A phenylalanine carried on a loop, close in sequence to two aspartates, marks one side of the binding site on the DUF4265 domain-containing protein from Enhygromyxa salina. The site continues across largely nonpolar strands to a helix and loops bearing glutamate and asparagine side chains.

Target sequence: MSPSVKIVFELKPDEDGFPPVGSESINGSPERDGSFILDNTPFFVTDVALGDRVAAHEIAGTEGQFAFSHVIEPSQVKSISIIFLVDELKEQIFQYLRGQGCYCEYGDFGALEMLAVSIPDTCDYGPLRSYLMDHEQNNILSFAELAV

Starting minibinder, 73 residues: NLNRVLTLNEVYERLKRAQKIKVLRKQIEAGKPQPSEDLPEEVVDEAVKRYKERGKPKSQLEFIRLVEEAENQ

The two are predicted to dock like this:
Amino acid sequence: MSPSVKIVFELKPDEDGFPPVGSESINGSPERDGSFILDNTPFFVTDVALGDRVAAHEIAGTEGQFAFSHVIEPSQVKSISIIFLVDELKEQIFQYLRGQGCYCEYGDFGALEMLAVSIPDTCDYGPLRSYLMDHEQNNILSFAELAV
Amino acid sequence: NLNRVLTLNEVYERLKRAQKIKVLRKQIEAGKPQPSEDLPEEVVDEAVKRYKERGKPKSQLEFIRLVEEAENQ
């Protein structure tokens, strides 16, 4: 197994400092042709997903860090980012998404706690989207579609 | 309004507002409610009135709903 690398995505924080980081690093598995397969779920970066084949270039002076260039072949996995507005149903919602076959990662960025969700193409997103919209309407969470 | 999917920046703005509402709840419980840019004095005053009329909300979600009612009166 080839060692994982970091694929670095530039972010552009706005005048309010959001997102709260200038870059996001996503694990990448090297492929024989010099491309990489993304190995975890994005929290901030748009238009990429778990399992995407991407092109990236080594960052001079770093070991194992590569600057993202573009997606070569999308995985068809969807990327959703969730922020909970209240804590009451957080565990219930996490378990529901996992039960539907989603891969979920918690991220802690100081005052910002996020749930990154990868939705495989075998999962019907329609009912999941309706579920998320209902909870958003009721002020339990808010969510964004990073890649769909 | 939530009849469309939000951008991540819009989701973050909703979080910032929810956090300010949480601060307001603590301020009311300490007897020191204060307005802010997102929660102007008329909203705070109405929220305090409803808080006193109904008693302490059972959860943060109930308090968020109370603040929204105060906004939309």
């Amino acid at each position: 197994m080839s060692p994982s690398v970091k694929i670095v995505f530039e972010l552009k924080p706005d005048e309010d400092g959001f997102p709260p980081v200038g870059s996001e690093s996503i694990n990448g598995s090297p492929e024989r042709d010099g491309s990489f397969i993304l190995d975890n779920t994005p929290f901030f970066v748009t238009d990429v997903a778990l399992g995407d084949r991407v092109a990236a270039h080594e960052i001079a002076g770093t070991e194992g860090q590569f600057a993202f260039s573009h997606v070569i072949e999308p995985s068809q996995v969807k990327s959703i980012s969730i922020i909970f507005l209240v804590d009451e149903l957080k565990e219930q919602i996490f378990q529901y998404l996992r039960g539907q076959g989603c891969y979920c990662e918690y991220g802690d960025f100081g005052a910002l706690e996020m749930l990154a969700v990868s939705i495989p193409d075998t999962c019907d997103y329609g009912p999941l989207r309706s579920y998320l919209m209902d909870h958003e309407q009721n002020n339990i969470l808010s969510f964004a579609e990073l890649a769909v | 309004n939530l009849n469309r999917v939000l951008t991540l920046n819009e989701v973050y703005e909703r979080l910032k507002r929810a956090q300010k509402i949480k601060v307001l709840r603590k301020q009311i419980e300490a007897g020191k409610p204060q307005p802010s840019e997102d929660l102007p004095e008329e909203v705070v005053d109405e929220a305090v009135k409803r808080y006193k009329e109904r008693g302490k909300p059972k959860s943060q979600l109930e308090f968020i709903r109370l603040v929204e009612e105060a906004e939309n009166q």

All structures and outcomes here were computed by a structure prediction model, not measured, and real binding may differ.

In the starting design, the binder's first helix laid Leu8, Val11, Tyr12 and Leu15 across a target surface that included Phe18, Phe44, Ile83 and Phe143. Its N-terminal loop ran beside target residues 143 to 145, and its third helix met target Val86, Glu88 and Asn139. Each trial introduced binder mutations into the current lead, the best design up to that point, and was compared with it.

## Trial 1

Asn9Lys + Leu61Ser was predicted to bind far better and became the current lead. In the first helix, Asn9 had hydrogen-bonded to target Asp14, whereas Lys9 formed salt bridges with Asp14 and Asp16, a natural match for this acidic loop. In the third helix, Ser61 hydrogen-bonded to target Glu88, which Leu61 had engaged through its backbone. Either mutation may have driven the gain, and both were carried forward.

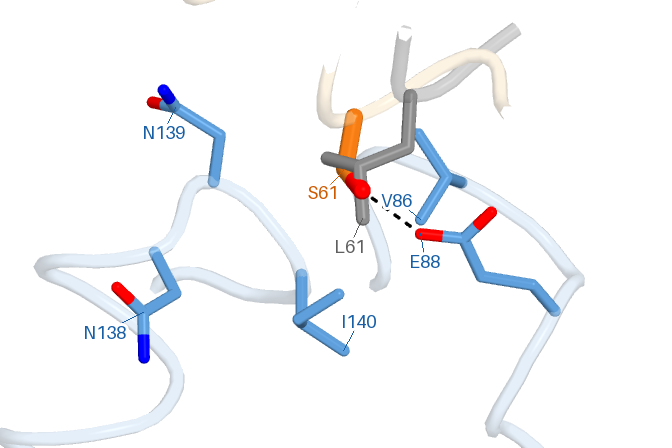
Leu61Ser, with the old side chain in gray, the new one in orange, and target residues including Val86, Glu88 and Asn139 in blue. Each close-up shows one of several predicted models, with close polar atoms joined by dashes; the text follows the consensus of the predictions, so the two can differ.

## Trial 2

The predicted effect of Val5Gly + Thr7His + Val11Ile was strongly negative. The binder adopted a different pose, in which neither Gly5 nor His7 held a steady contact and Ile11 only grazed the target. Removing the Val5 side chain, which had rested on target Phe143, Ala144 and Glu145, may have loosened the N-terminal loop.

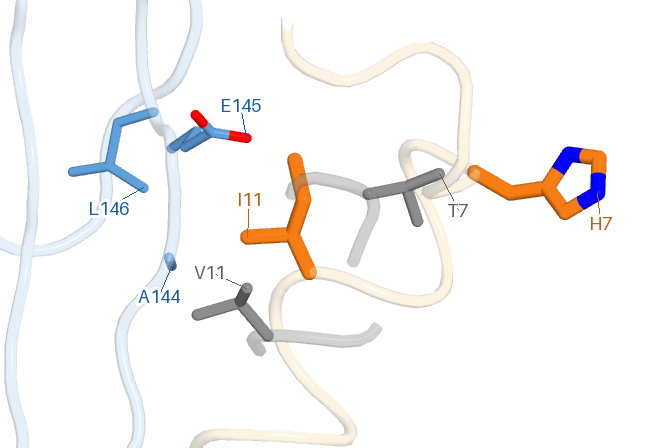
Val11Ile and Thr7His with target Ala144, Glu145 and Leu146, the old binder superimposed on the new pose.

## Trial 3

Val11Phe + Gln60Val + Arg65His was far less likely to bind, by the model. The binder could not be placed reliably, leaving no new contacts to interpret. Val11 had sat against target Ile83 and residues 142 to 144, where an aromatic ring may be too bulky, although the third-helix mutations could also have contributed.

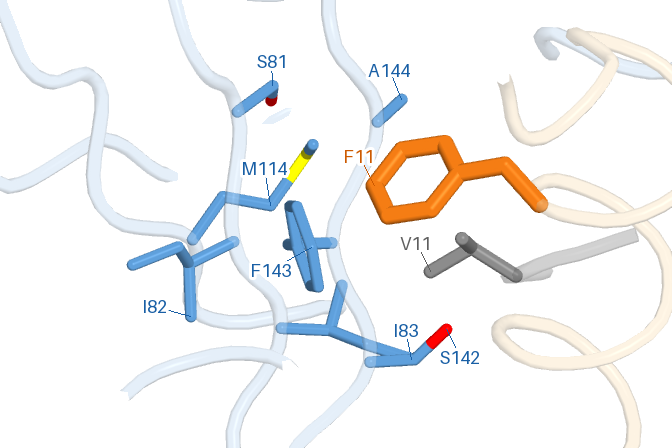
Val11Phe with target residues including Ile83, Met114 and Phe143.

## Trial 4

Leu8Val + Val11Phe + Ile64His was predicted to be highly damaging. Phe11 made broad contact with the target strands, but in a shifted pose. Position 8 left target Phe18, Phe44, Met114 and Ala144 for Thr46, position 64 moved from target Asn139 to Leu112, and binder Lys9 lost its salt bridges. The ring may have been accommodated only by displacing the helix.

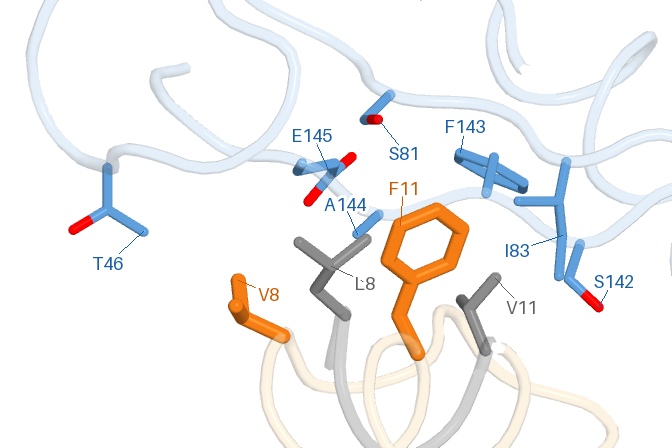
Val11Phe and Leu8Val with target residues including Thr46, Ile83 and Phe143.

## Trial 5

Val5Pro + Ser59Asp + Ile64Val was predicted to bind much worse. Pro5 lost most of the strand contact made by Val5, and Asp59 lay against target Glu88, where like charges could repel. Val64 still touched target Asn139, but binder Ser61 lost its packing against both that residue and Val86.

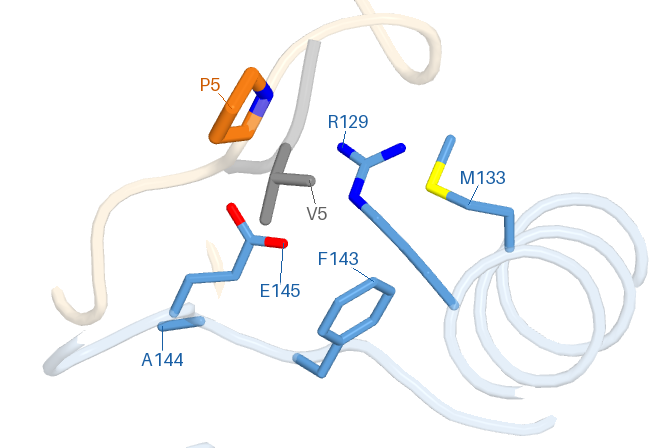
Val5Pro with target Arg129, Met133 and residues 143 to 145.

## Trial 6

With Tyr12Glu + Gln19Val, the model made binding far less likely and gave no dependable arrangement of the complex. Tyr12 had covered target Phe18 and Leu112, while Gln19 had only brushed Ala111. A carboxylate facing that nonpolar patch was therefore the more plausible cause.

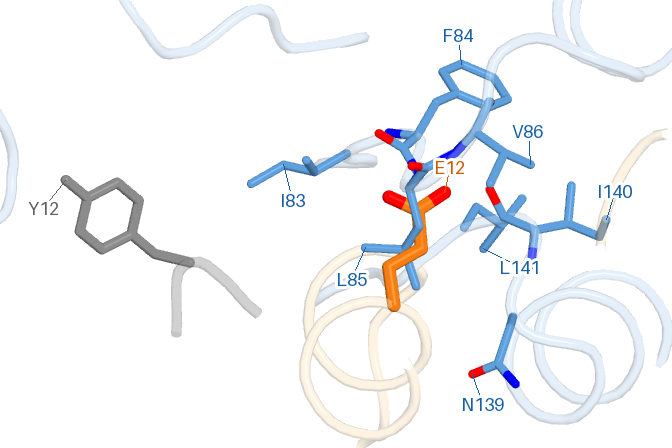
Tyr12Glu, with the variant superimposed on the earlier pose and target residues including Ile83, Leu85 and Asn139.

## Trial 7

Leu8Tyr + Lys9Arg + Val11Tyr was predicted to be very harmful. Again, no reliable pose emerged. Leu8 and Val11 had occupied the nonpolar centre of the site, which probably could not accept these larger, hydroxyl-bearing rings. Arg9 preserved the charge of the lysine and seemed a less likely cause.

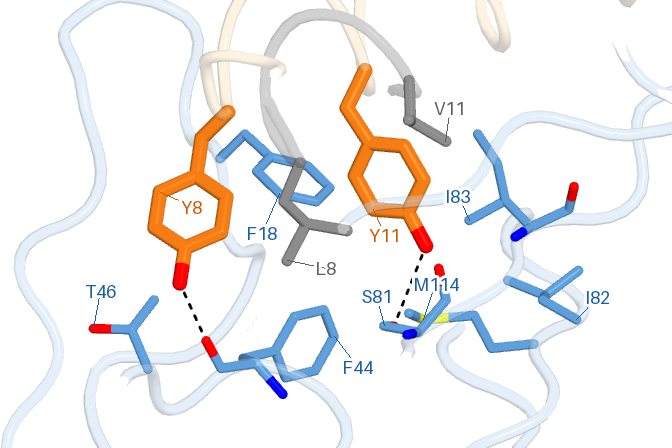
Val11Tyr and Leu8Tyr with target residues including Phe18, Phe44 and Ile83.

## Trial 8

Lys9Arg + Leu15Tyr + Arg17Ala was predicted to be tolerated, with no clear gain, and was not retained. Arg9 kept the salt bridges to target Asp14 and Asp16. Tyr15 stayed on target Ile83, reached Leu112 and hydrogen-bonded to the Ala111 backbone, suggesting room for a ring here. Position 17 had no steady contact before or after.

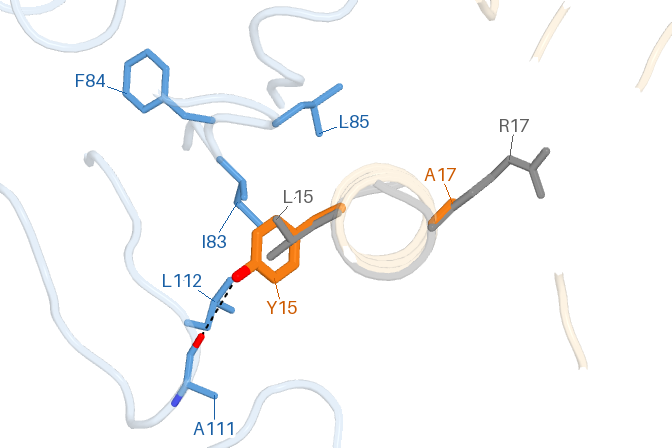
Leu15Tyr and Arg17Ala with target residues including Ile83, Ala111 and Leu112.

## Trial 9

For Tyr12Met + Arg14His, the predicted effect was negative. Met12 preserved the contacts with target Phe18 and Leu112. His14, however, exchanged the arginine's salt bridge to target Glu136, hydrogen bonds to the Glu136 backbone and Asn139, and contact with Leu85 for a hydrogen bond to Ser142. The shorter, mostly neutral histidine was probably a poor match for this polar cluster.

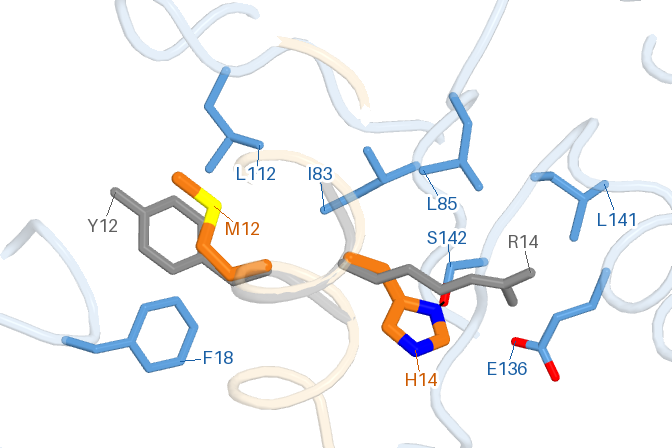
Arg14His and Tyr12Met with target residues including Phe18, Leu112, Glu136 and Ser142.

## Trial 10

Leu6Val + Glu13Asn was predicted to bind worse. Position 6 skimmed the target in either form, and Asn13 removed a negative charge near target Asp16, so the local contacts did not explain the result. Elsewhere, binder Arg14 lost target Leu85 and Asn139, and binder Arg4 approached the like-charged target Arg129.

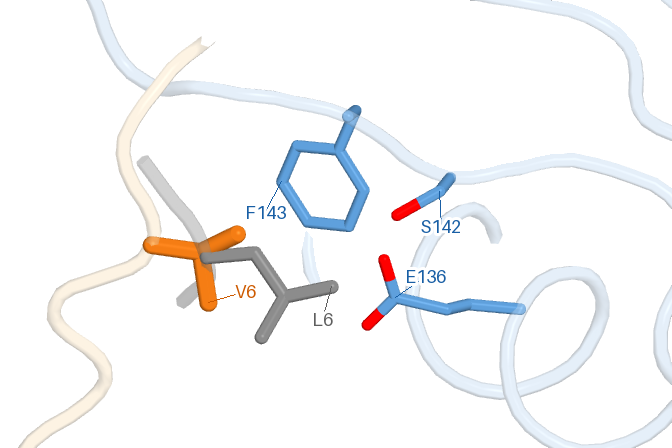
Leu6Val with target Glu136, Ser142 and Phe143.

## Trial 11

Gln60Phe + Ile64Val, both in the third helix, was predicted to be severely damaging. The new side chains kept their respective target partners, Val86 and Asn139. Neighbouring binder Ser61, however, lost target Val86, Glu88 and Asn139 and bonded instead to the Asn138 backbone, so the cost may have lain in how the helix was seated.

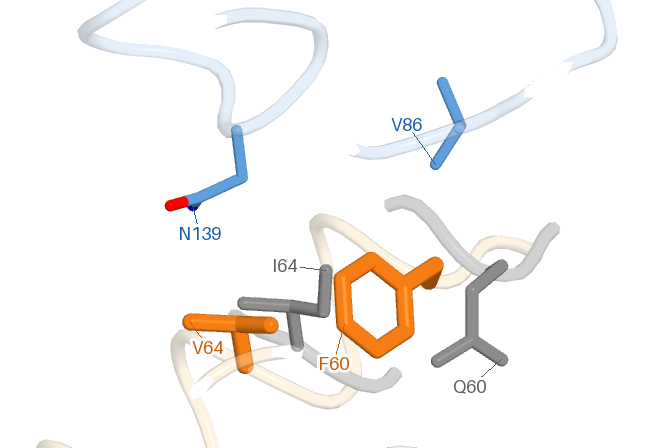
Gln60Phe and Ile64Val with target Val86 and Asn139.

## Trial 12

By the model, Arg4Lys + Leu6Val + Leu8Arg was much less likely to bind. Where Leu8 had nestled against target Phe18 and Phe44, Arg8 paired with target Thr46 and Asp47 in a different pose, with Lys4 and Val6 disengaged. The new salt bridge apparently could not replace the lost nonpolar packing.

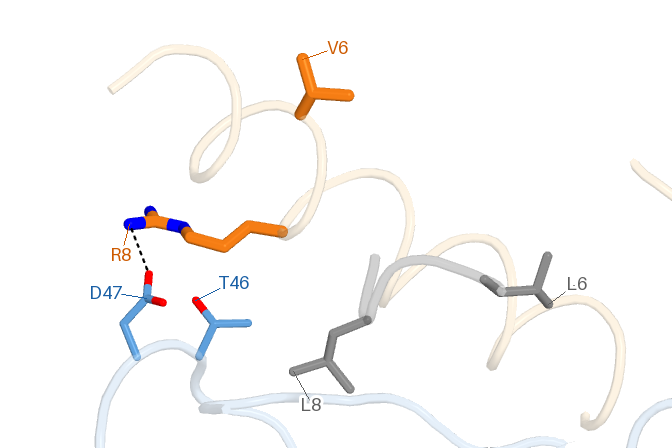
Leu8Arg and Leu6Val with target Thr46 and Asp47, the old binder superimposed on the new pose.

## Trial 13

Arg14Lys + Leu66Ile was predicted to bind far worse. Position 66 made no steady target contact in either form, which pointed to position 14. Lys14 kept the positive charge but lost the bonds to target Glu136 and Asn139. The reach and hydrogen-bonding geometry of arginine's guanidinium group probably mattered beyond charge alone.

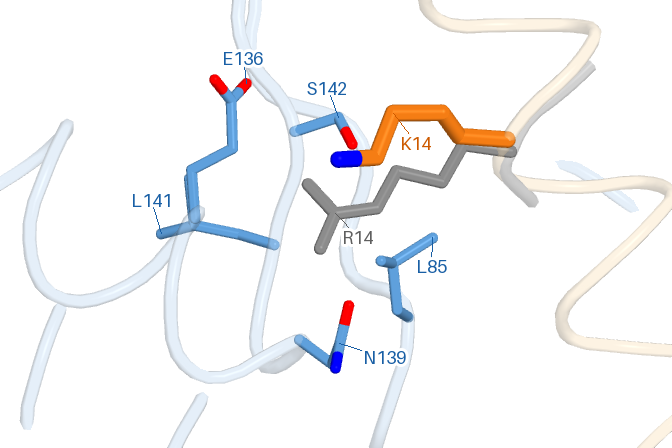
Arg14Lys with target residues including Leu85, Glu136 and Asn139.

## Trial 14

Leu8Ile + Val11Leu was predicted to be harmless but no improvement, leaving the current lead unchanged. Both residues kept their predecessors' contacts and Ile8 added target Leu146, while binder Arg14 lost its hydrogen bond to target Asn139. The nonpolar centre thus appeared to accept some reshaping of aliphatic side chains.

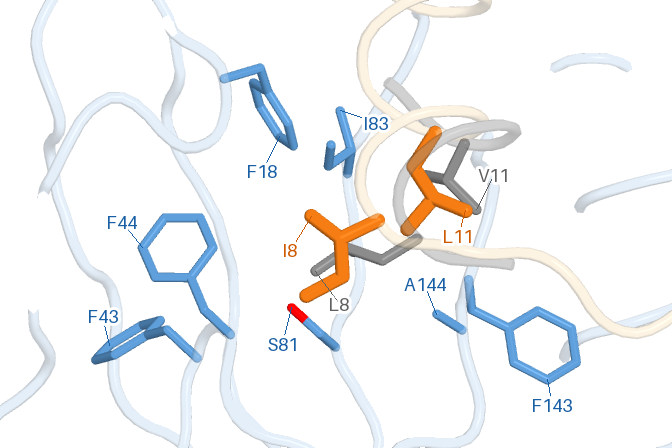
Leu8Ile and Val11Leu with target residues including Phe18, Phe44, Ile83 and Phe143.

## Trial 15

Leu8Asp + Val11Ile + Ile64Leu had a strongly negative predicted effect. In a changed pose, Asp8 hydrogen-bonded to target Thr46 and Ile11 moved to Thr46 and Leu146, while Leu64 remained on Asn139. As in trial 12, a charge at position 8 seemed incompatible with the nonpolar patch. Ile11 may have shared responsibility, having also accompanied the altered pose in trial 2.

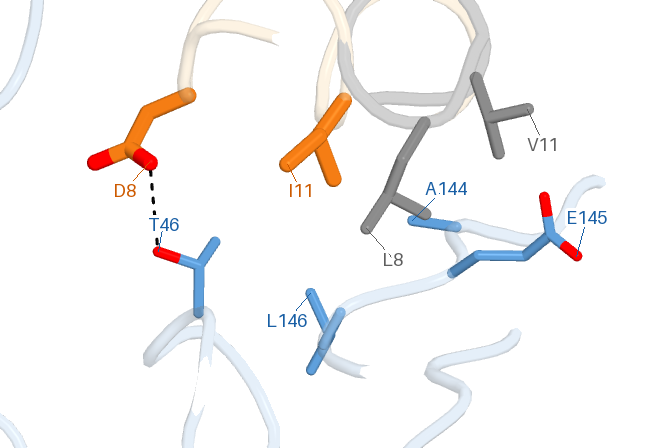
Val11Ile and Leu8Asp with target Thr46 and residues 144 to 146, the old binder superimposed on the new pose.

## Trial 16

Leu6Lys + Lys9Arg + Val11Ala was predicted to be advantageous, and all three mutations entered the current lead. Whereas Leu6 had made only glancing contact, Lys6 lay along target Met133 and residues 143 to 145, formed a salt bridge with Glu136, and paired backbone to backbone with Glu145. Arg9 bridged only to target Asp14, and Ala11 kept Ile83, Ser142 and Phe143 but not Ala144. Lysine's long aliphatic stem and charged tip plausibly anchored the loop, although no variant isolated that mutation.

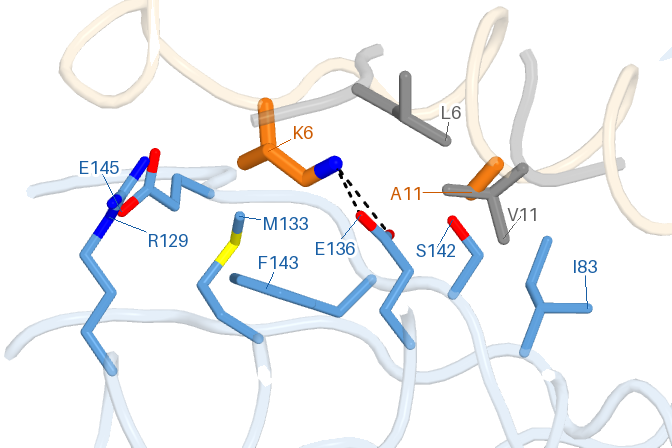
Leu6Lys and Val11Ala with target residues including Ile83, Met133, Glu136 and Glu145.

## Trial 17

Val5Pro + Lys6Leu + Leu15Tyr was predicted to bind worse than the current lead. Leu6 touched target Glu136 but lacked the salt bridge and the backbone pairing with Glu145. Pro5 gained contact with target Arg129 and Phe143, and Tyr15 again bonded to the Ala111 backbone, apparently without compensating. This was consistent with a useful role for Lys6.

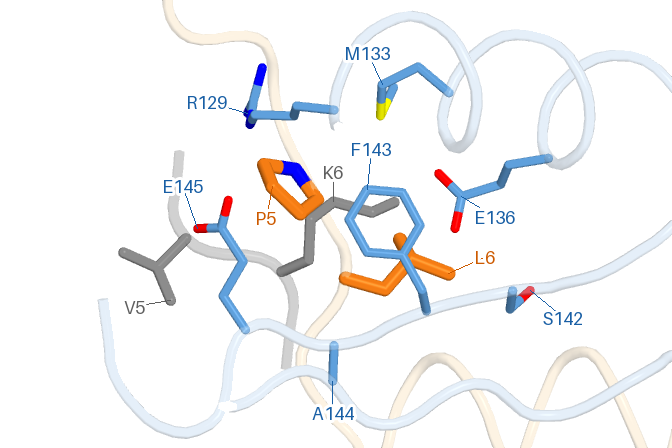
Lys6Leu and Val5Pro with target residues including Arg129, Glu136 and Glu145.

## Trial 18

Asn3Trp + Tyr12Val + Ile64Phe was predicted to be harmful. Unlike the marginal Asn3, Trp3 rested on target Tyr125 and Arg129 and hydrogen-bonded to Glu145. Val12 and Phe64 kept target Phe18 and Asn139, respectively. Binder Leu8 and Ala11 both lost target Ile83, however, so looser central packing may have outweighed the peripheral gains.

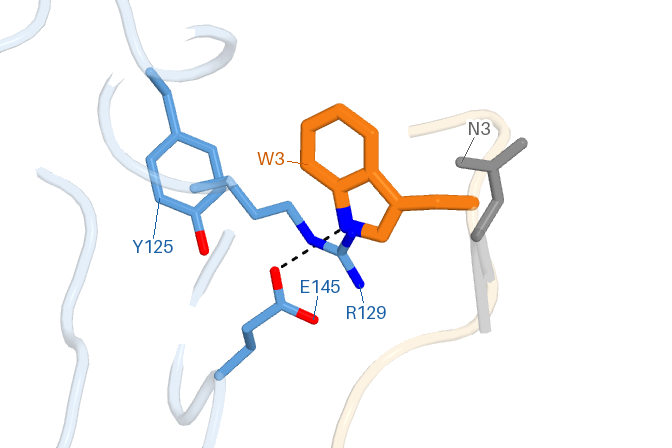
Asn3Trp with target Tyr125, Arg129 and Glu145.

## Trial 19

Arg4Glu + Arg14Pro + Ala18Val was less likely to bind, by the model. Glu4 lost the backbone hydrogen bond to target Arg129. Pro14 and Val18 both remained against target Leu85, but proline could not reproduce the arginine's hydrogen bonds to Glu136 and Asn139, and may also have strained the first helix.

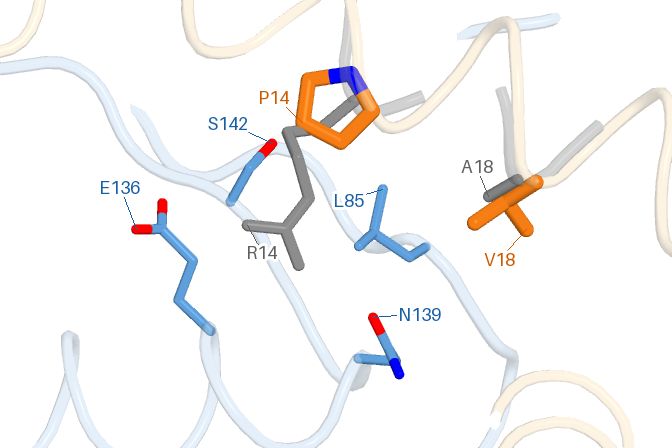
Arg14Pro and Ala18Val with target Leu85, Glu136, Asn139 and Ser142.

## Final design and target preferences

The best design came from trial 16. It differed from the start by Leu6Lys + Asn9Arg + Val11Ala + Leu61Ser and was predicted to bind far better, with a confidently modelled interface.

Final sequence: NLNRVKTLREAYERLKRAQKIKVLRKQIEAGKPQPSEDLPEEVVDEAVKRYKERGKPKSQSEFIRLVEEAENQ

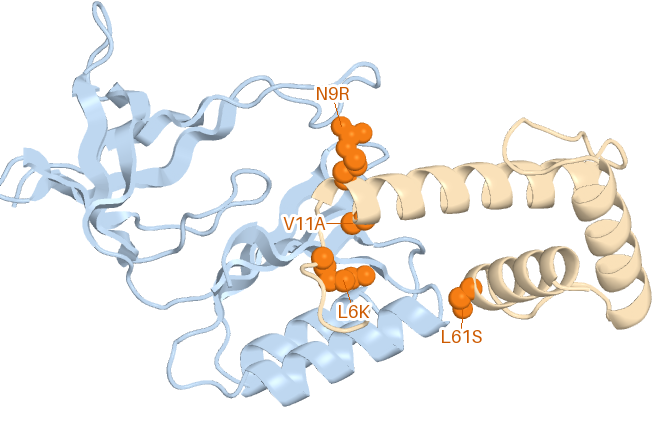
The final complex, with the target in pale blue, the binder in pale orange and side chains that differ from the start as orange spheres.

Because mutations always came in combination, preferences at single positions remained inferences. The predictions favored a nonpolar face on the binder's first helix: leucine or isoleucine at position 8 against target Phe18 and Phe44, and alanine, valine or leucine at 11 against target Ile83 and Phe143. Tyrosine at 12 over target Phe18, and leucine or tyrosine at 15 over target Ile83, completed this face.

Around it, they favored lysine at position 6 for target Glu136 and the adjacent strand, lysine or arginine at 9 for the acidic loop bearing target Asp14, and specifically arginine at 14 for target Glu136 and Asn139. In the third helix, Gln60, Ser61 and Ile64 were the preferred partners for target Val86, Glu88 and Asn139.

The predictions disfavored designs with a charge at position 8 or 12, an aromatic ring at 8 or 11, isoleucine at 11, or any tested replacement of binder Arg14 or Ile64. They also argued against adding peripheral contacts at the expense of the first helix's seating on the target strands.